# Mutating an antibody Fv against a bacterial cupin

A loop phenylalanine, with two antibody leucines resting against it, marks this site on a bacterial cupin type-2 domain-containing protein. All structures and outcomes here are computed predictions, not laboratory measurements.

Target: MKHVDYKSVKFEPFEGADARGAGIRWLIGDKDGAENFAMRMIEIDPGGYSPCHSHKSEHEVFVWRGKGELRLEGSNHPLLPGTAVFVPGEVLHQFVNVSESEKLEFICVVPIKKP

Starting Fv: VH: QVQLVQSGAEVKKPGSSVKVSCKASGGSIYKLQIGWVRQAPGQGLEWVGSVFLLLESYNYARKFQGRVTITADKSSNIAYMELTSLRFEDTAVYYCARIHITMGPKKKGSVNIYLDVWGQGTTVTVSS VL: QSALTQPPSASGSPGQSVTISCTGTYNDVRRFNFGSWYQQHAGKVPKLMIFEVSKRPSGVPDRFSGSKSGNTASLTVSGLQAEDEADYYCSSEAGGKSNLVFGGGTKLTVL

In silico complex, binder last:
Amino acid sequence: MKHVDYKSVKFEPFEGADARGAGIRWLIGDKDGAENFAMRMIEIDPGGYSPCHSHKSEHEVFVWRGKGELRLEGSNHPLLPGTAVFVPGEVLHQFVNVSESEKLEFICVVPIKKP
Amino acid sequence: QVQLVQSGAEVKKPGSSVKVSCKASGGSIYKLQIGWVRQAPGQGLEWVGSVFLLLESYNYARKFQGRVTITADKSSNIAYMELTSLRFEDTAVYYCARIHITMGPKKKGSVNIYLDVWGQGTTVTVSS
Amino acid sequence: QSALTQPPSASGSPGQSVTISCTGTYNDVRRFNFGSWYQQHAGKVPKLMIFEVSKRPSGVPDRFSGSKSGNTASLTVSGLQAEDEADYYCSSEAGGKSNLVFGGGTKLTVL
């Protein structure tokens, strides 16, 4: 059983040319004994963005705080607190914080799968 | 300055498997996007797939789905590509490389993928 | 055959300019985001010369330039030098996934 404040979980910044002011907290996952789903918090500073990537597994996203955009090839979708998002597997995507002053925070749930 | 050093040449029989390693230095494999590209003798470059371990993101070219597994180990700082059910046409030099993926703000979807740091290559020969 | 078509060869004399084309050949051609070019000398690993259509990595001379028009990307090598003799590959993202496609390659000969 795990019961924690999300801010106490290690923040792992994304580092590289493809991300800015962004990182991840692995809130609940296989290291905690979870068998089916990993829950992650993604945090993006004002003007920042997540890495652009795709994933075989689908993503379920819930925006906790802030505002931003989900960028897909050919479309952009606004993100506001309470926005729920389904990203199908193998779709390239990037989350962008369009605010100049507020952090964008969203929960991302993915299946726990081996490569 | 990231560098990638690959394992040595392999000779394999048809139907067997090969696992090629790619050790990173100057950066953590955990936070890098690593791609795999192959080149058959006298032929061009061909995409195999990629891993981004931090996000547990794994991608495979459709041609190789079901036969390829791409992994990485944070503690050893090594990425791996394993190809199973080898065929004669799998004979190639296999490269690992650091991937960048960028997406422009335009509505048209300006996705760019490029490979700036390359391993030295690993020759895999499939013969009876 | 690759979904990206390059001429199999190109040539020029020292000091001249040579342009290598890269054209989408399938019905998905308008979805190719032509973006990068790689140089490969015989027996060597590929080297990134151009990314994001027209940008050069640090250390790549400004005589290498990239451009795009419609479904065709171009690599121009100006002030041609002997060391430019190599194979050149274009690449592009296709299909909105992490799916990279390479052209068939162009052997550039310096006369």

Binder residues are marked VH or VL, and unmarked residues are the target's. Numbering runs sequentially along each chain. Each design is built on and compared with the reference, the best design so far.

## VH Leu55Thr + VH Tyr58Met

In CDR-H2, VH Leu55 lies against Phe14 and His53, and VH Tyr58 against Pro115. How would these mutations change engagement with the target?

Predicted engagement weakens greatly. No reliable pose emerges, so contacts cannot explain why.

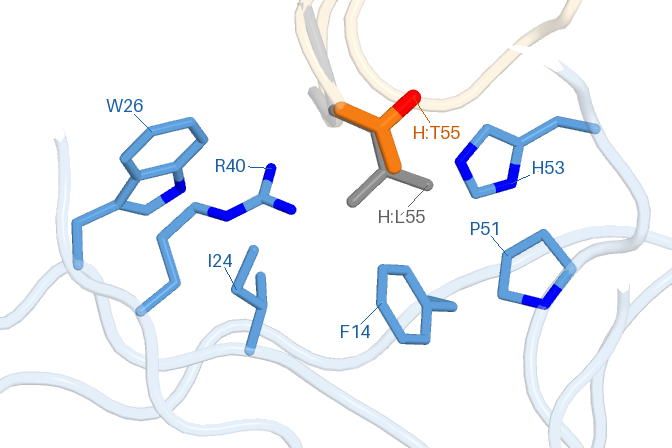
VH Leu55Thr near Phe14 and His53, with the old side chain gray, the new one orange and target residues blue. Dashes in these pictures mark polar contacts in a single prediction; the discussion ignores those that don't recur across predictions.

## VH Tyr58Arg + VL Asn33Arg + VL Glu93Asp

VH Tyr58 meets Pro115, while VL Asn33 hydrogen-bonds to Glu73 and VL Glu93 sits near that same acid. Is binding lost with this trio?

Yes, predicted binding declines. Neither arginine finds a firm partner, the aspartate still faces a like charge, and framework VH Thr69 and VH Thr71 leave Pro115. These uncompensated losses probably matter.

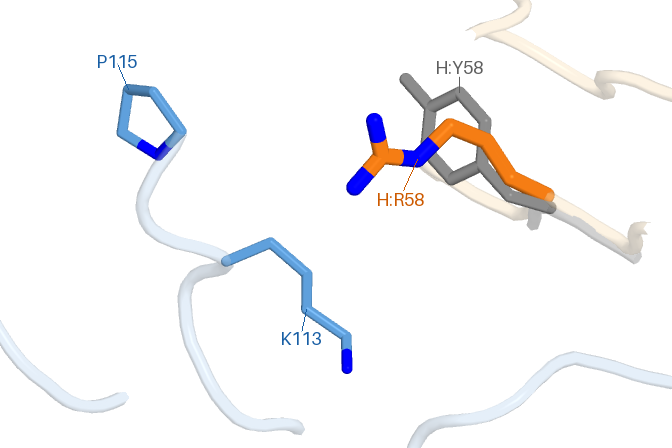
VH Tyr58Arg with Lys113 and Pro115.

## VH Thr102Tyr

VH Thr102, in CDR-H3, only grazes Asp18. Does tyrosine here damage the interface?

Yes, modelled binding suffers. The ring makes no lasting target contact, and the cause is unclear.

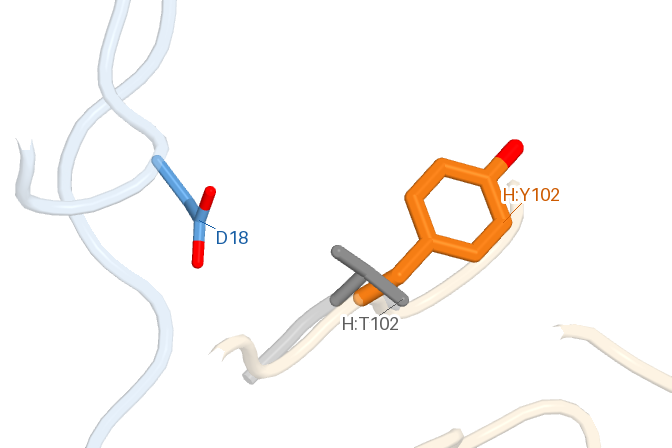
VH Thr102Tyr with Asp18.

## VH Leu54Ile

VH Leu54 nestles among Glu12, Phe14 and Ile24. What would its isomer do to engagement?

It strengthens predicted engagement and becomes the reference. Isoleucine keeps Phe14 and Ile24 and gains a backbone hydrogen bond to Trp26, while Glu12 now forms a salt bridge with VH Lys74. Branching nearer the backbone may seat the loop better on this hydrophobic patch.

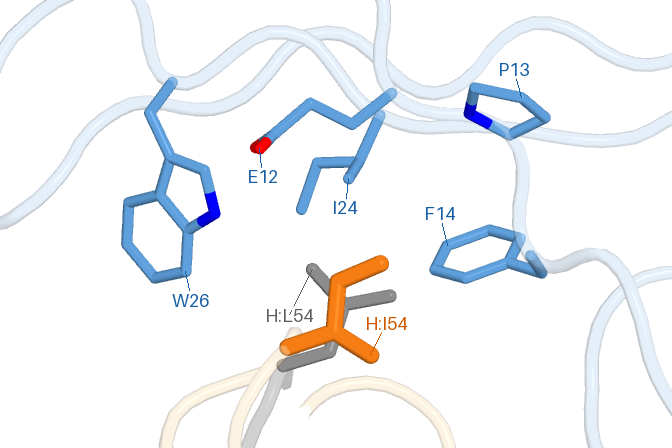
VH Leu54Ile with Phe14, Ile24 and Trp26.

## VH Tyr58His

VH Tyr58 rests on Pro115. Is binding lost with a histidine ring instead?

Yes, computed binding falls. Histidine leaves Pro115 and merely brushes Lys56, and the VH Lys74 salt bridge disappears. A smaller, more polar ring probably covers proline less well.

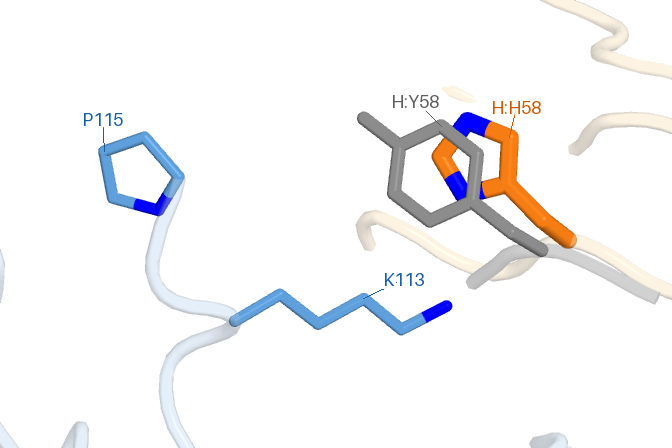
VH Tyr58His with Lys113 and Pro115.

## VH Tyr58Phe + VH Ile101Leu + VL Asn33Tyr

VH Tyr58 touches Pro115, VH Ile101 touches Cys52 and Leu92, and VL Asn33 bonds to Glu73. Do these swaps harm the interface?

Yes, binding is expected to suffer. Both VH replacements keep their packing, and leucine adds a backbone bond to Asp18. However, the Glu73 bond goes, as does one from VH Gln33 to Cys52, so polar losses may be responsible.

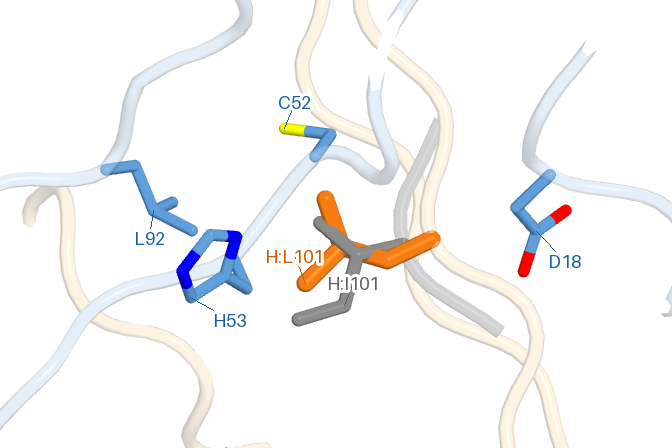
VH Ile101Leu with Asp18, Cys52 and Leu92.

## VH Phe52Thr

VH Phe52 leans on Pro51. How would threonine change engagement?

It weakens predicted engagement. Threonine has no stable partner, and despite new contacts nearby, VL Lys97 loses its salt bridge to Glu90. The short side chain probably cannot fill the ring's space.

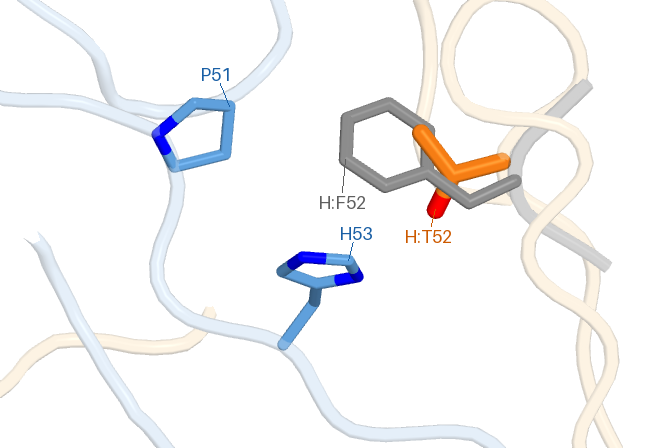
VH Phe52Thr with Pro51 and His53.

## VH Ile99Gly + VH Lys108Arg

In CDR-H3, VH Ile99 skims Asp18 and VH Lys108 has no regular partner. Is binding lost with this pair?

Yes, predicted binding drops sharply. Both new residues hardly reach the target, while VH Met103 loses Leu72 and VH Val111 loses Glu73. Glycine may loosen the loop, though its effect is not isolated.

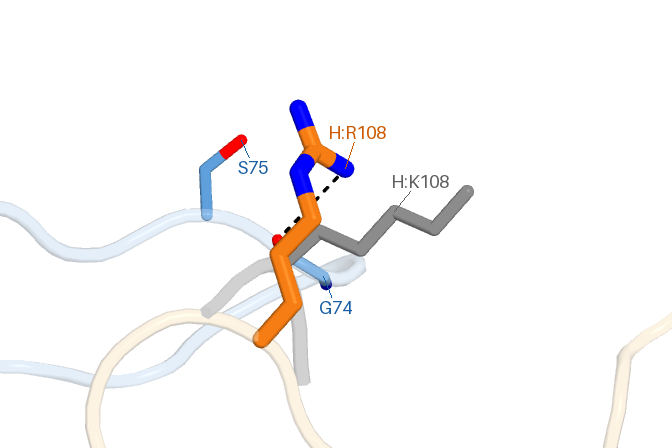
VH Lys108Arg with Gly74 and Ser75.

## VH Ile54Thr + VH Lys108Gly

VH Ile54 engages Phe14, Ile24 and Trp26, whereas VH Lys108 holds nothing steadily. Does changing both damage the interface?

Yes, modelled binding suffers badly. Threonine retains only Phe14, and glycine just brushes Gly74 and Ser75. A polar hydroxyl probably suits the hydrophobic patch poorly, and added loop flexibility may contribute.

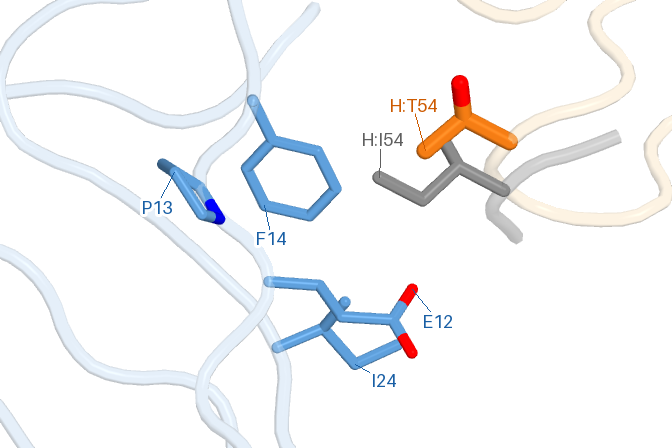
VH Ile54Thr with Phe14 and Ile24.

## VH Tyr30Asp + VH Ile101Lys + VL Gly96Asp

VH Tyr30 hydrogen-bonds to Glu12, VH Ile101 covers Cys52 and Leu92, and the VL Gly96 backbone bonds to Glu73 and Leu92. How would three new charges alter engagement?

Predicted engagement is much weaker. All those contacts vanish from the mutated positions, and VH Asp30 sits near Glu12. Repulsion between acids and a charge on a nonpolar surface are both plausible causes.

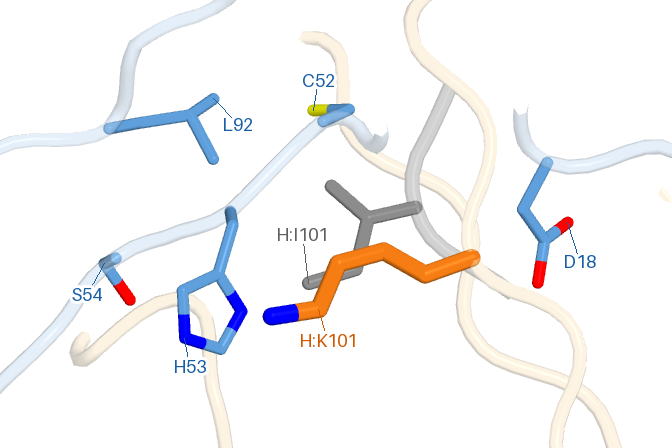
VH Ile101Lys with Asp18, Cys52 and Leu92.

## VH Tyr30Pro + VH Leu55Gln + VH Glu56Tyr

VH Tyr30 meets Glu12, VH Leu55 meets Phe14 and His53, and VH Glu56 lies on Trp26 near Asp30. Is binding lost here?

Yes, computed binding falls steeply, leaving no dependable pose to interpret. The earlier design with a polar replacement for VH Leu55 behaves likewise, hinting that this position needs hydrophobicity.

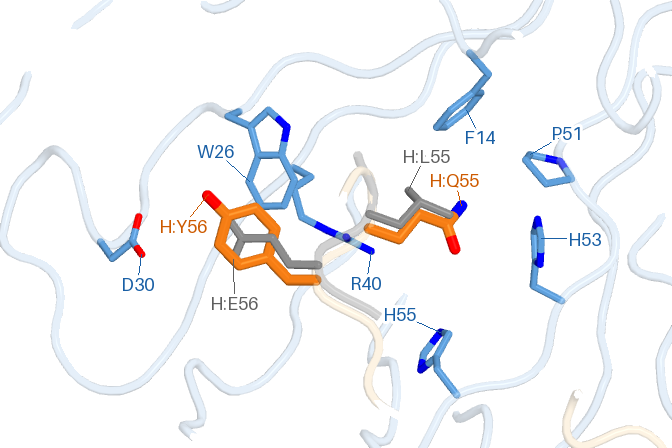
VH Leu55Gln + VH Glu56Tyr with Phe14, Trp26 and His53.

## VH Ile54Tyr + VH Thr102His

VH Ile54 contacts Phe14, Ile24 and Trp26, and VH Thr102 scarcely reaches Asp18. Do two rings harm the interface?

Yes, predicted binding suffers greatly. Tyrosine keeps the packing and bonds to Glu12, and histidine settles against Asp18. But VH Tyr30 loses Glu12, and VH positions 54 and 56 both lose Trp26, suggesting that bulk displaces neighbours.

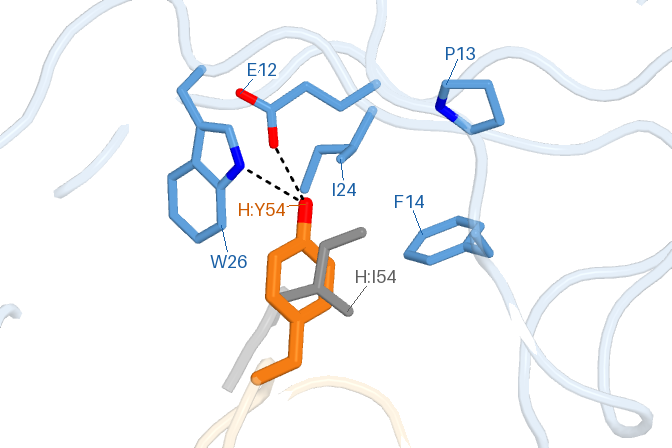
VH Ile54Tyr with Glu12, Phe14 and Trp26.

## VH Gln33Ile + VL Glu93Tyr + VL Lys97Arg

VH Gln33 bonds to the Cys52 backbone, VL Glu93 faces Glu73, and VL Lys97 pairs with Glu90. How would engagement respond?

Predicted engagement is about unchanged, and the reference stays. Tyrosine bonds to Glu73 and touches Leu92, while arginine preserves the salt bridge. Losing the Cys52 bond and the VL Gly96 bond to Leu92 may offset the gains.

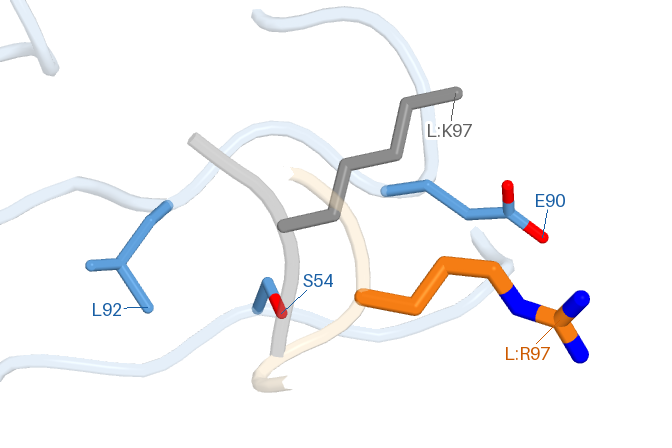
VL Lys97Arg with Glu90 and Leu92.

## VH Lys31Thr + VL Arg30Gly + VL Lys97Gly

VH Lys31, in CDR-H1, bonds to the Pro13 backbone, VL Arg30 has no steady partner, and VL Lys97 pairs with Glu90. Is binding lost without these positive charges?

No, predicted binding improves, and all three mutations enter the reference. Threonine fits against Phe14 and Glu15 and bonds to the latter's backbone. VL Gly97 bonds backbone to backbone with Glu90, and VL Arg31 gains a salt bridge to Glu73. Shorter side chains may permit a closer fit, but no single mutation can be credited.

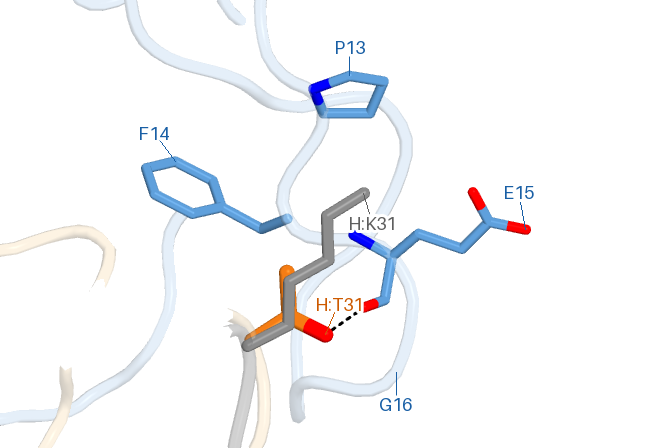
VH Lys31Thr with Pro13, Phe14 and Glu15.

## VH Leu55Phe + VH Tyr58Thr

VH Leu55 sits against Phe14 and His53, and VH Tyr58 against Pro115. Does this pair damage the interface?

Yes, modelled binding suffers severely. Phenylalanine adds Pro51, but threonine, VH Thr69 and VH Thr71 all lose Pro115, and VH Ile54 loses its Trp26 bond. Either uncovering the proline or crowding the hydrophobic patch could explain it.

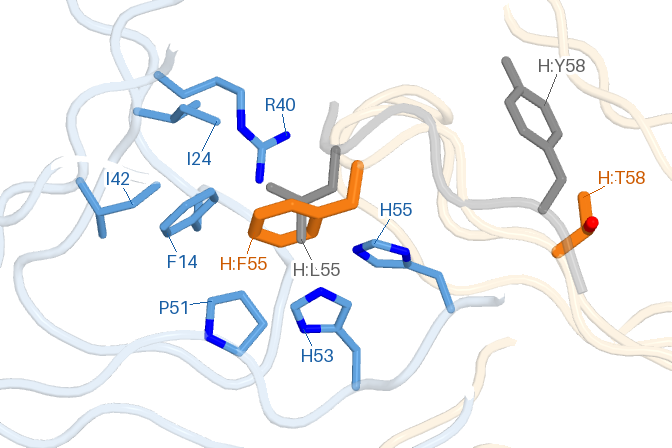
VH Leu55Phe + VH Tyr58Thr with Phe14, Pro51 and His53.

## VH Thr31Lys + VH Glu56Gly

VH Thr31 holds Phe14 and Glu15, and VH Glu56 lies along Trp26 near Asp30. How would these mutations change engagement?

They weaken predicted engagement. Lysine forms a salt bridge with Glu15 but gives up Phe14, and glycine hardly reaches Trp26. Lost packing seems to outweigh better charge matching.

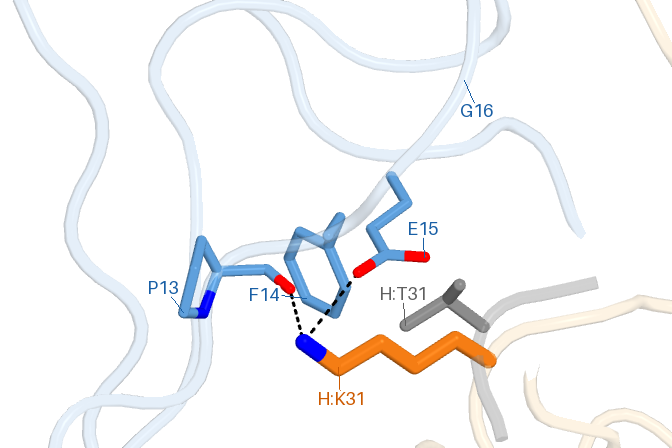
VH Thr31Lys with Pro13, Phe14 and Glu15.

## VH Asn59Met + VH Gly109Asn

VH Asn59 lightly touches Ser54 and Lys56, as VH Gly109 does Glu73 and Gly74. Is binding lost with longer side chains?

No, predicted binding improves, making this the reference. Methionine reaches His55, Lys56 and Glu90. Asparagine hydrogen-bonds to Arg71, Asn76 and the backbones of Leu72 and Ser75, while VH Lys106 gains a salt bridge to Glu69. Both mutations plausibly fill underused space, though their shares are unknown.

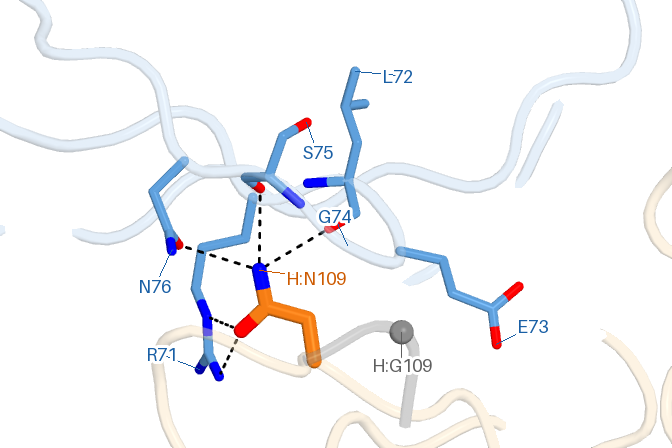
VH Gly109Asn with Arg71 through Asn76, the old binder overlaid on the new pose.

## VH Lys31Thr + VH Leu54Ile + VH Asn59Met + VH Gly109Asn + VL Arg30Gly + VL Lys97Gly

These mutations make up the best design overall, which has a confidently modelled interface and is predicted to be far better than the start.

Final Fv: VH: QVQLVQSGAEVKKPGSSVKVSCKASGGSIYTLQIGWVRQAPGQGLEWVGSVFLILESYMYARKFQGRVTITADKSSNIAYMELTSLRFEDTAVYYCARIHITMGPKKKNSVNIYLDVWGQGTTVTVSS VL: QSALTQPPSASGSPGQSVTISCTGTYNDVGRFNFGSWYQQHAGKVPKLMIFEVSKRPSGVPDRFSGSKSGNTASLTVSGLQAEDEADYYCSSEAGGGSNLVFGGGTKLTVL

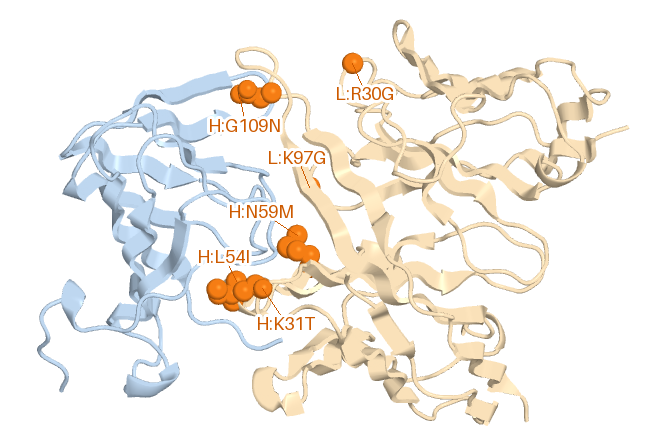
The final complex, with the target pale blue, the binder pale orange and mutated side chains as orange spheres.

What does this target want from a binder? The predictions favor a hydrophobic CDR-H2: phenylalanine at VH 52 against Pro51, isoleucine at VH 54 and leucine at VH 55 around Phe14, and tyrosine at VH 58 on Pro115. Combined mutations also point to a nonpolar VH 101 over Cys52 and Leu92, tyrosine at VH 30, threonine at VH 31, methionine at VH 59 and a hydrogen-bonding asparagine at VH 109.

They disfavor shrinking the rings at VH 52 and VH 58 or adding one at VH 102. With less certainty, they argue against polar or bulky replacements at VH 54 and VH 55, glycine at VH 56 or VH 99, and an acid facing Glu12.